The target is the DUF7336 domain-containing protein from Prevotellaceae.

Target sequence: MKKQKVFVLVQHGNDNQDYSSVDVAGVFHAKTAAKERIEEKKAEILGFYKEEYPDCYEVTEDEEEASWCCSCKSSPMFDELVLTEKEVE

Starting binder, the first template: GMIRIKLKSNPDVTLKIKLQEENVFAMLFLNDKDGRSLNLLQLTLDKKTNQVTKKAKPIPKEWMEEAISHVKEVLKDEISEEQLDAIIEVLQQ

Folding the sequences together gives this model.
């Protein structure tokens, strides 16, 4: 039986409380299919940080790990997007 | 970016290390199947003052020992020996 692969876009949001959020933002048949959704989520997250924390956020990206993170410079607060490959049978 | 390590002792536990110009954050998360993650550990090193603060829930010894090992390996070349020793001392409390 052939194994199928999907790519899962996950957002891990930490607001410095007892719990952080882990949300599936989309599931895709290929990395290129995820591109529009990733840009949509980046814009949403960055918009929030620009409005709420205009002087203390930073953005980092790691193409090798397929990850993007917007975080507060002065606290552990962050929102991270990771595209993860999963096998489905 | 964020340095992200799943623990071998429990793959539902993830260590995240945030390296910034003025701060280092070390955080431990226990993933919940209900779309949430329990924040087990939030440690901050202030690079200007060398002060370390920690907010932590009870953590099984095996998870903490592994987390400390990863923190040492990740931060060894990123901060001073004095700063790293301060982090490890607080993590072992």
């Amino acid at each position: 039986m052939k194994k199928q692969k999907v790519f899962v876009l996950v957002q891990h949001g930490n607001d410095n409380q007892d719990y952080s959020s882990v949300d599936v933002a989309g599931v895709f048949h290929a990395k290129t299919a995820a591109k529009e959704r990733i840009e949509e989520k980046k814009a949403e997250i960055l918009g929030f940080y620009k409005e709420e924390y205009p002087d203390c956020y930073e953005v980092t990206e790691d193409e090798e790990e397929a990850s993007w993170c917007c975080s507060c410079k002065s606290s552990p607060m962050f929102d991270e997007l990771v595209l993860t490959e999963k096998e489905v049978e | 970016g964020m340095i992200r390590i799943k623990l071998k002792s429990n793959p539902d536990v993830t260590l995240k290390i945030k390296l910034q110009e003025e701060n280092v954050f070390a955080m431990l998360f226990l993933n919940d199947k209900d779309g949430r993650s329990l924040n087990l550990l939030q440690l901050t090193l202030d690079k200007k003052t060398n002060q370390v603060t920690k907010k932590a829930k009870p953590i099984p010894k095996e998870w903490m020992e592994e987390a400390i090992s990863h923190v040492k390996e990740v931060l060894k070349d990123e901060i001073s020996e004095e700063q790293l020793d301060a982090i490890i001392e607080v993590l072992q409390q």

Read every statement about binding here as a prediction: the structures and the outcomes alike are computed, not measured.

### Mutant 1: S37A

S37 sits in the binder's fourth strand. Its backbone pairs with the backbone of the target's S20 and also hydrogen-bonds to that residue's side chain. The replacement trims a hydroxyl to a methyl. Does the S37A mutant retain less affinity for the target than the template?

Result: No, it is predicted to hold more. A37 keeps both backbone bonds to S20. The lost hydroxyl made no listed contact with the target, which may be why removing it does no harm, but the contacts don't explain the gain. S37A joins the template.

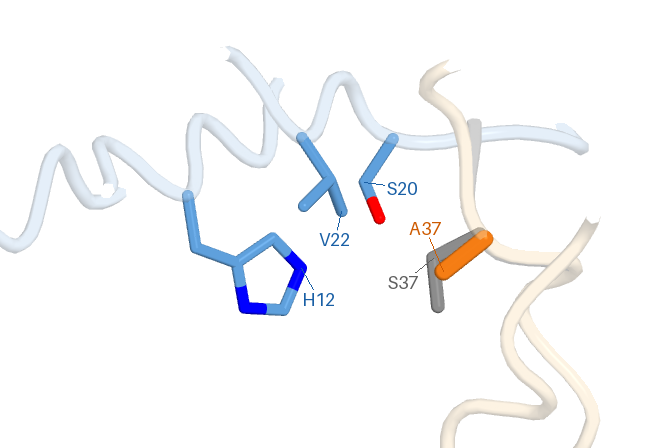
S37A, with the old side chain in gray, the new one in orange and the target's H12, S20 and V22 in blue. Each close-up shows one of several predicted models, with close polar atoms joined by dashes; the text follows the consensus of the predictions, so the two can differ.

### Mutant 2: F29H

F29, in the binder's third strand, lies against the target's H12, N14 and F78. Histidine keeps a ring, but a smaller and more polar one. Would the binder bind better or worse after F29H?

Result: Far worse, according to the prediction. The model no longer places residue 29 with confidence, so there are no new contacts to read. A likely reason is that histidine is too polar to replace phenylalanine beside the target's F78. The template stays as it was.

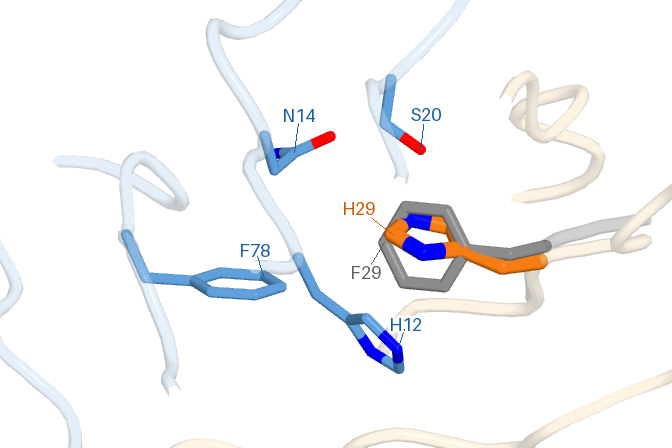
F29H beside the target's H12, N14, S20 and F78.

### Mutant 3: F29M

The same binder position is tried again, with the same neighbors: the target's H12, N14 and F78. Methionine is nonpolar like phenylalanine, but has a flexible chain in place of a ring. When you have a moment, how does the F29M mutant compare with the template in its affinity for the target?

Result: It is expected to fall far short. Again the model gives no trustworthy placement for the new side chain. Being nonpolar is apparently not enough here, and the missing ring may be what matters. The template is unchanged.

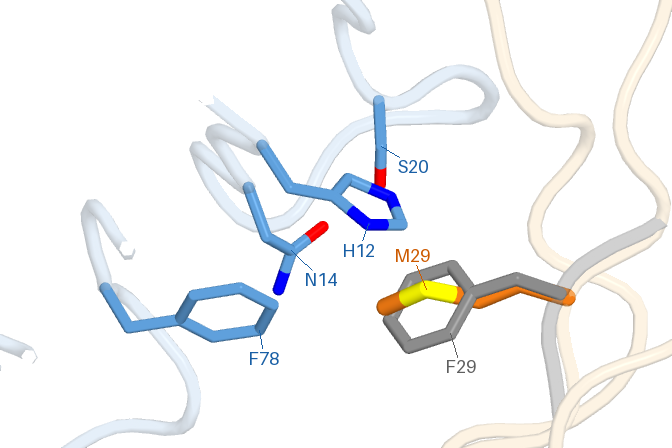
F29M beside the target's H12, N14, S20 and F78.

### Mutant 4: M2L/F25I/F29Q

Three replacements arrive together. In the template, the binder's M2 rests on the target's F78, F25 covers S75 and P76, and F29 touches H12, N14 and F78. Does the M2L/F25I/F29Q mutant retain less affinity than the template?

Result: Yes, far less by prediction. None of the three new side chains has a reliable modelled position. Polar glutamine at position 29 is a plausible contributor, since that site has already lost out with two other residues, but the trio can't be separated. None of it is carried forward.

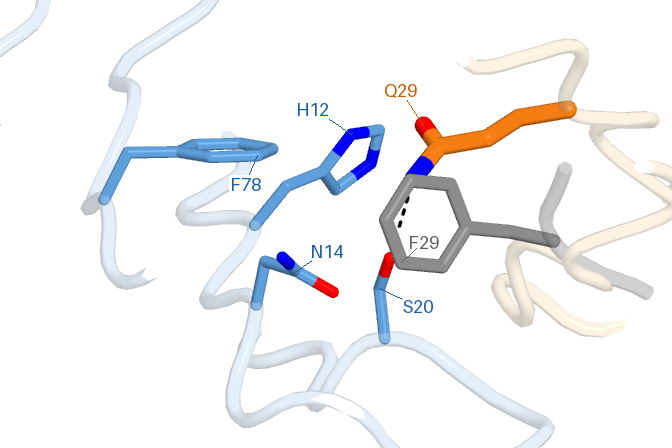
F29Q, from the triple mutant, beside the target's H12, N14, S20 and F78.

### Mutant 5: F25T

F25, also in the binder's third strand, covers the target's S75 and P76. Threonine is much smaller and has no ring. Would the binder bind better or worse after F25T?

Result: Neither; predicted affinity is about the same. T25 makes no lasting contact with the target. Elsewhere, the binder's M2 now touches E80, while K18 loses its hydrogen bond to the backbone of C72. The contacts don't show why losing the ring costs so little. The template keeps F25.

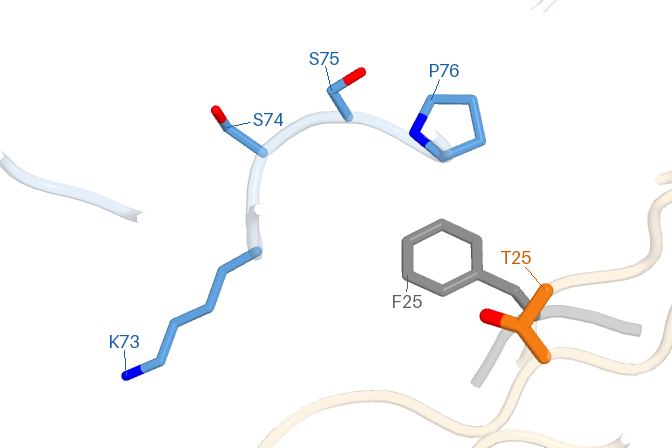
F25T near the target's K73, S74, S75 and P76.

### Mutant 6: Q20H

Q20 lies in a binder loop. Its side chain hydrogen-bonds to the target's E58 and to the backbone of C72, and it rests on K73. How, if you would like to work it out, does the Q20H mutant compare with the template in affinity?

Result: It is predicted to outperform it. H20 keeps the hydrogen bond to E58 and lies against both E58 and K73, though the bond to C72 is gone. Nearby, the binder's N23 gains a hydrogen bond to the backbone of K73, and F25 reaches S74. Histidine may suit the spot because it offers a flat ring as well as a polar group. Q20H joins the template.

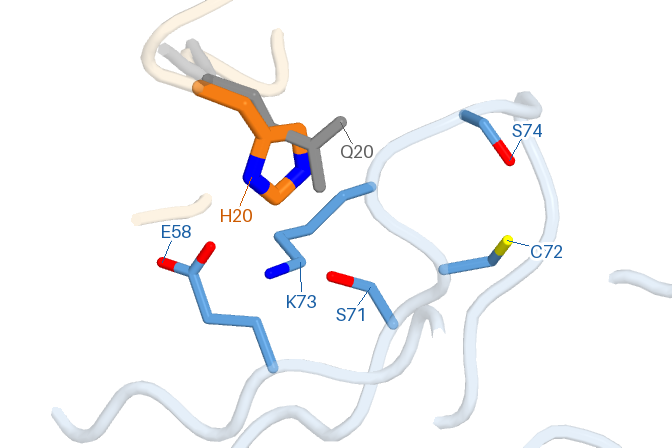
Q20H among the target's E58, S71, C72, K73 and S74.

### Mutant 7: K57L

K57, in another binder loop, forms a salt bridge with the target's D18 and lies against it. Leucine carries no charge. Does the K57L mutant retain less affinity than the template?

Result: No, it is predicted to retain about the same. L57 has no steady contact with the target, but the binder's K55 now forms a salt bridge with D18. That substitute charge may offset the loss. The template keeps K57.

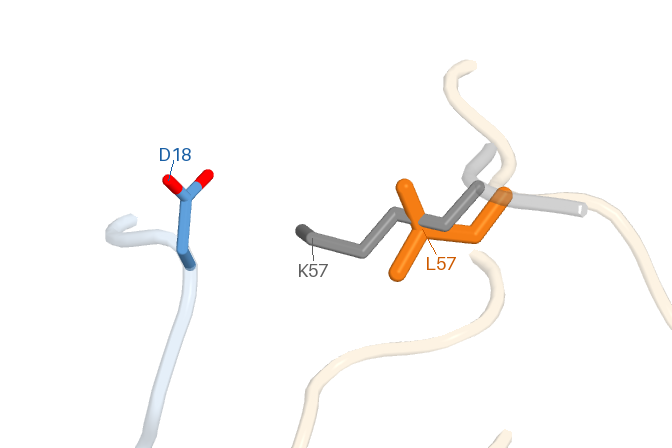
K57L near the target's D18.

### Mutant 8: K16T/F25Y/L38H

The binder's K16 hydrogen-bonds to the target's H12, rests on H12 and F78, and forms a salt bridge with E80. F25 now covers K73, S74, S75 and P76, and L38 lies against Y19. All three are replaced at once. Would the binder bind better or worse after K16T/F25Y/L38H?

Result: Much worse, the prediction says. The model is unsure where any of the three new side chains goes. Threonine can't supply the positive charge that K16 offers E80, which may be part of the problem, but the trio doesn't isolate it. The template stands.

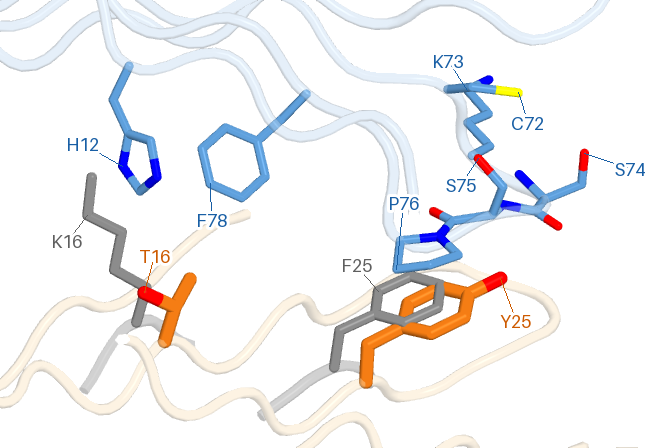
F25Y and K16T from the triple mutant, with the target's H12, C72, K73, S74, S75, P76 and F78.

### Mutant 9: F25S

F25 is replaced alone once more, this time in a template that carries Q20H. It still covers the target's K73, S74, S75 and P76. Serine is small and polar. When you have a moment, how does the F25S mutant compare with the template?

Result: It is expected to fall far short. S25 holds no steady contact with the target. The binder's K18 also loses its hydrogen bond to the backbone of M77, while Q42 gains one to N14. Lost ring contact is a tempting reason, but F25T lost it too and stayed level in the earlier template, so it can't be the whole story. F25 remains.

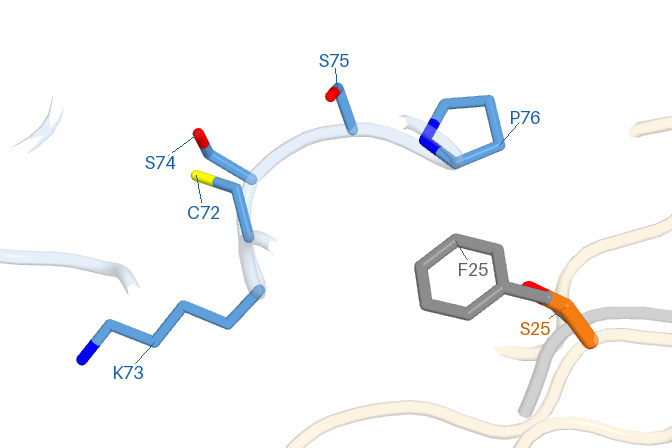
F25S near the target's C72, K73, S74, S75 and P76.

### Mutant 10: M27I/A37S/L38Y

The binder's M27 lies on the target's P76 and F78, A37 makes its two backbone bonds to S20, and L38 rests on Y19. The mutant changes all three, returning position 37 to serine. Does it retain less affinity than the template?

Result: Yes, far less by prediction. I27 touches P76 but not F78. S37 keeps the backbone pairing and rests on S20, and Y38 still meets Y19. The binder's K55 gains a salt bridge with D18, but K18 loses its contact with S71 and N39 its hydrogen bond to S20. The lost F78 contact may matter, though no single replacement can be blamed. None is kept.

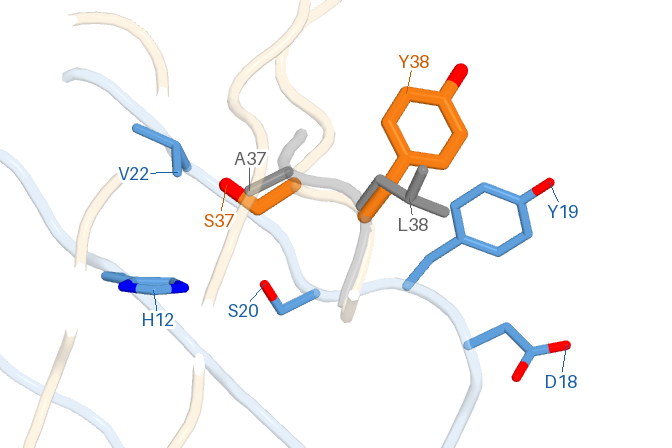
A37S and L38Y from the triple mutant, with the target's H12, D18, Y19, S20 and V22.

### Mutant 11: L38I

L38, in the binder's fourth strand, rests on the target's Y19. Isoleucine has the same size and the same nonpolar character, with a different branching. Would the binder bind better or worse after L38I?

Result: Neither, it should be similar. I38 still rests on Y19. The binder's N39 gains a hydrogen bond to the backbone of S20, while A37 loses its backbone bond to the S20 side chain. So close a match in size and polarity probably changes little. The template keeps L38.

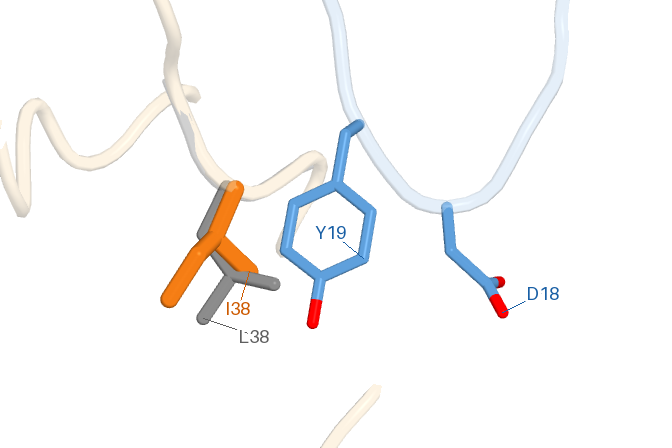
L38I beside the target's D18 and Y19.

### Mutant 12: K18F

K18, in the binder's second strand, lies on the target's S71 and hydrogen-bonds to the backbone of C72, S75 and M77. Phenylalanine gives up both the charge and those bonds. How does the K18F mutant compare with the template in its affinity for the target?

Result: It is predicted to outperform it. F18 lies against C69, S71 and F78. The binder's G1, H20 and N39 gain hydrogen bonds to E58, the backbone of C72 and the backbone of S20, while M2 loses F78 and K16 no longer rests on H12. Contact between the new ring and the nonpolar F78 may outweigh the lost polar bonds. K18F joins the template.

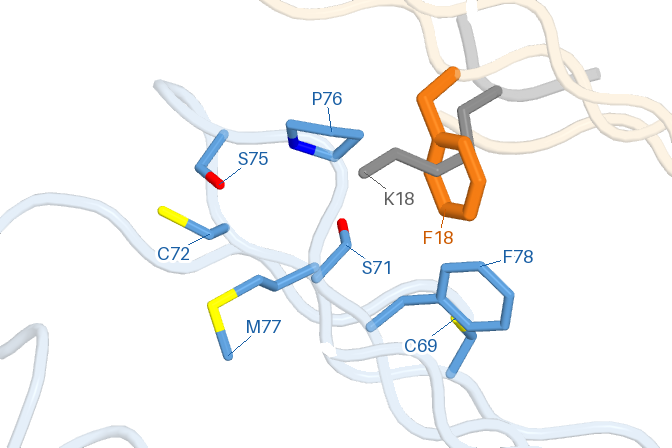
K18F among the target's C69, S71, C72, S75, P76, M77 and F78.

### Mutant 13: L19I

L19 neighbors F18 in the binder's second strand, but only grazes the target's E58. Does the L19I mutant retain less affinity than the template?

Result: No, it is predicted to retain about the same. I19 also just grazes E58. A conservative replacement with so little contact would not be expected to change much. The template keeps L19.

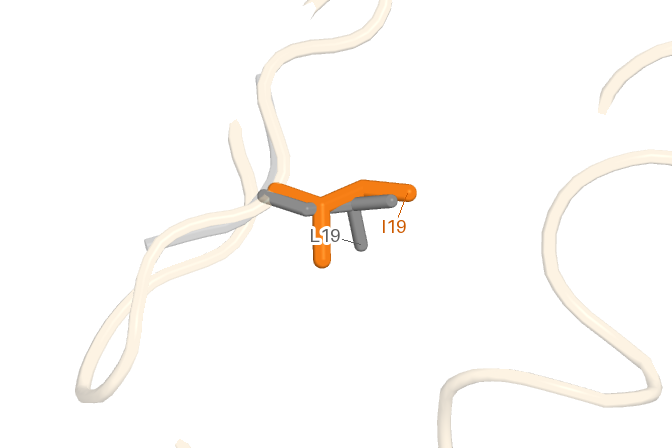
L19I, with no target residue close enough to be drawn.

### Mutant 14: F29L

F29 now lies against the target's H12, S20 and F78. Leucine is nonpolar, but smaller and without a ring. Would the binder bind better or worse after F29L?

Result: Worse, and by a wide margin in the prediction. L29 still reaches H12 and F78 but not S20. Around it, the binder's R4 loses V82, K16 its hydrogen bond to H12, and N39 its bond to the backbone of S20. Leucine probably lacks the bulk and the ring that this site calls for. F29 stays.

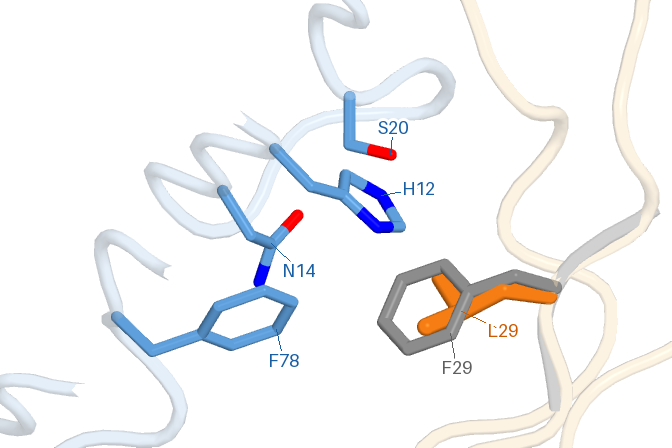
F29L beside the target's H12, N14, S20 and F78.

### Mutant 15: F25L

F25 covers the target's K73, S74, S75 and P76. Leucine again offers a nonpolar side chain without a ring. How does the F25L mutant compare with the template?

Result: It is expected to fall far short. L25 touches only P76. The binder's H20 loses its contact with E58 and its hydrogen bond to the backbone of C72, and F29 loses S20. The smaller side chain probably can't cover the same stretch of the target. F25 stays.

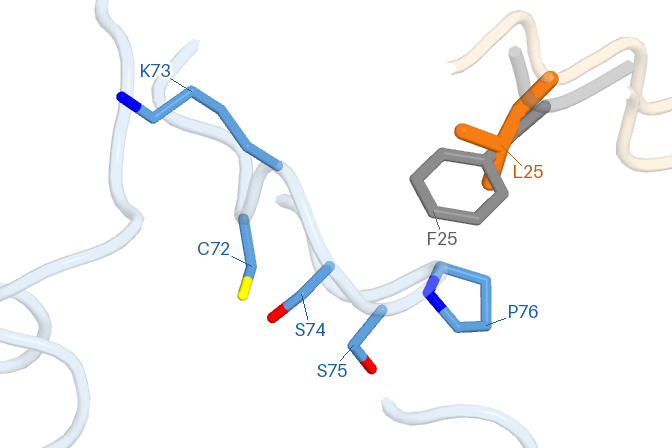
F25L near the target's C72, K73, S74, S75 and P76.

### Mutant 16: N23H/M27L/L38N

The binder's N23 hydrogen-bonds to the backbone of the target's K73, M27 lies on P76 and F78, and L38 rests on Y19. Does the N23H/M27L/L38N mutant retain less affinity than the template?

Result: No, it is predicted to hold more. H23 rests on S74, L27 keeps both P76 and F78, and N38 keeps Y19. The binder's K57 exchanges its salt bridge with D18 for a hydrogen bond to that residue's backbone, F25 loses K73, and A37 loses its backbone bond to the S20 side chain. Kept contacts at 27 and 38 may help, but the trio can't be divided. All three join the template.

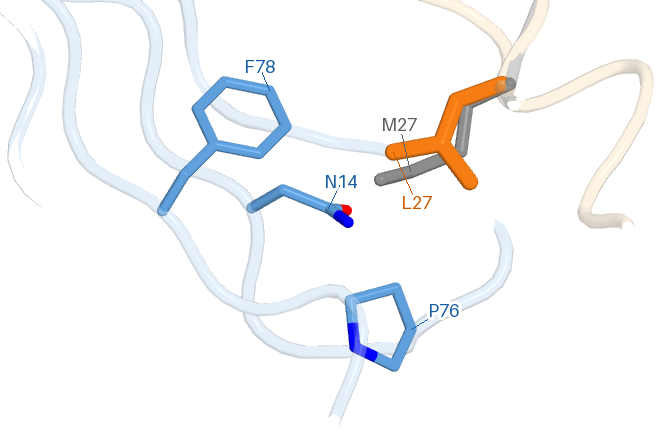
M27L, from the triple mutant, beside the target's N14, P76 and F78.

### Mutant 17: A37W

A37 pairs, backbone to backbone, with the target's S20. Tryptophan adds a large aromatic side chain. Would the binder bind better or worse after A37W?

Result: Neither; predicted affinity is about the same. W37 keeps the pairing and lies against H12 and V22, and the binder's K16 also touches H12. The contacts don't show why this added surface brings no gain. The template keeps A37.

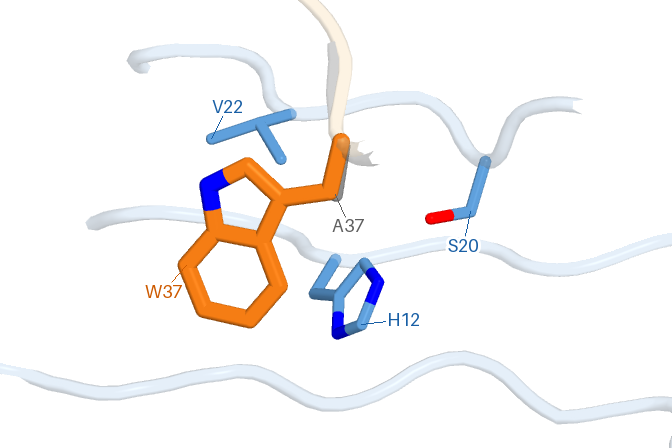
A37W beside the target's H12, S20 and V22.

### The final design

The best design is the template after mutant 16, carrying S37A, Q20H, K18F, N23H, M27L and L38N. It is predicted to bind far better than the starting binder.

Final binder: GMIRIKLKSNPDVTLKIFLHEEHVFALLFLNDKDGRANNLLQLTLDKKTNQVTKKAKPIPKEWMEEAISHVKEVLKDEISEEQLDAIIEVLQQ

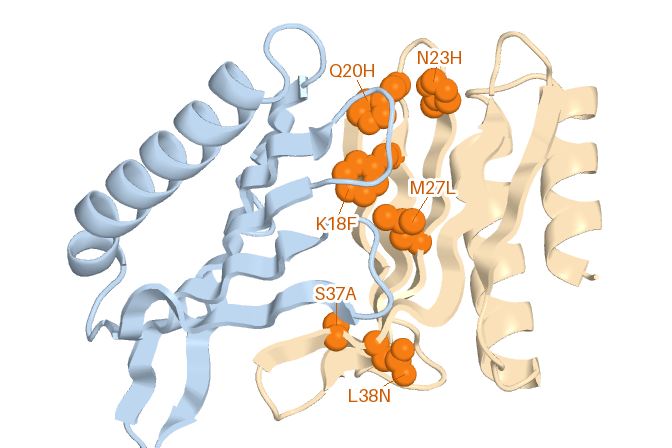
The whole final complex, with the target in pale blue, the binder in pale orange and the changed side chains as orange spheres.

### What this target wants from a binder

The predictions favor an aromatic, nonpolar core around the target's F78. Binder position 29 is the strictest: histidine, methionine and leucine each do far worse alone, and glutamine does so in company, so keep phenylalanine. Position 18 favors phenylalanine over lysine. At position 27, leucine keeps F78 within a winning trio, and isoleucine loses it within a losing one.

Position 25 also favors phenylalanine, over the target's S74 to P76. Serine and leucine do far worse there, yet threonine held level in an earlier template, so the rule is less firm.

Around this core, polar partners suit the target's charged residues. Histidine at position 20 meets E58. R4 and K16 face the acidic E65 and E80; R4 was never replaced, and K16 only in a losing trio, so keeping them is prudent rather than proven. K57 near D18 looks dispensable.

Along the fourth strand, backbone pairing with S20 survives every replacement modelled with confidence. Position 37 does well with alanine, and tryptophan adds nothing. Position 38 accepts leucine or isoleucine, and asparagine within a winning trio; histidine and tyrosine appear only in losing ones.

Above all, avoid shrinking F29 or making it polar, and don't count contacts as affinity: some mutants lose them at no predicted cost, and others gain them for no predicted benefit.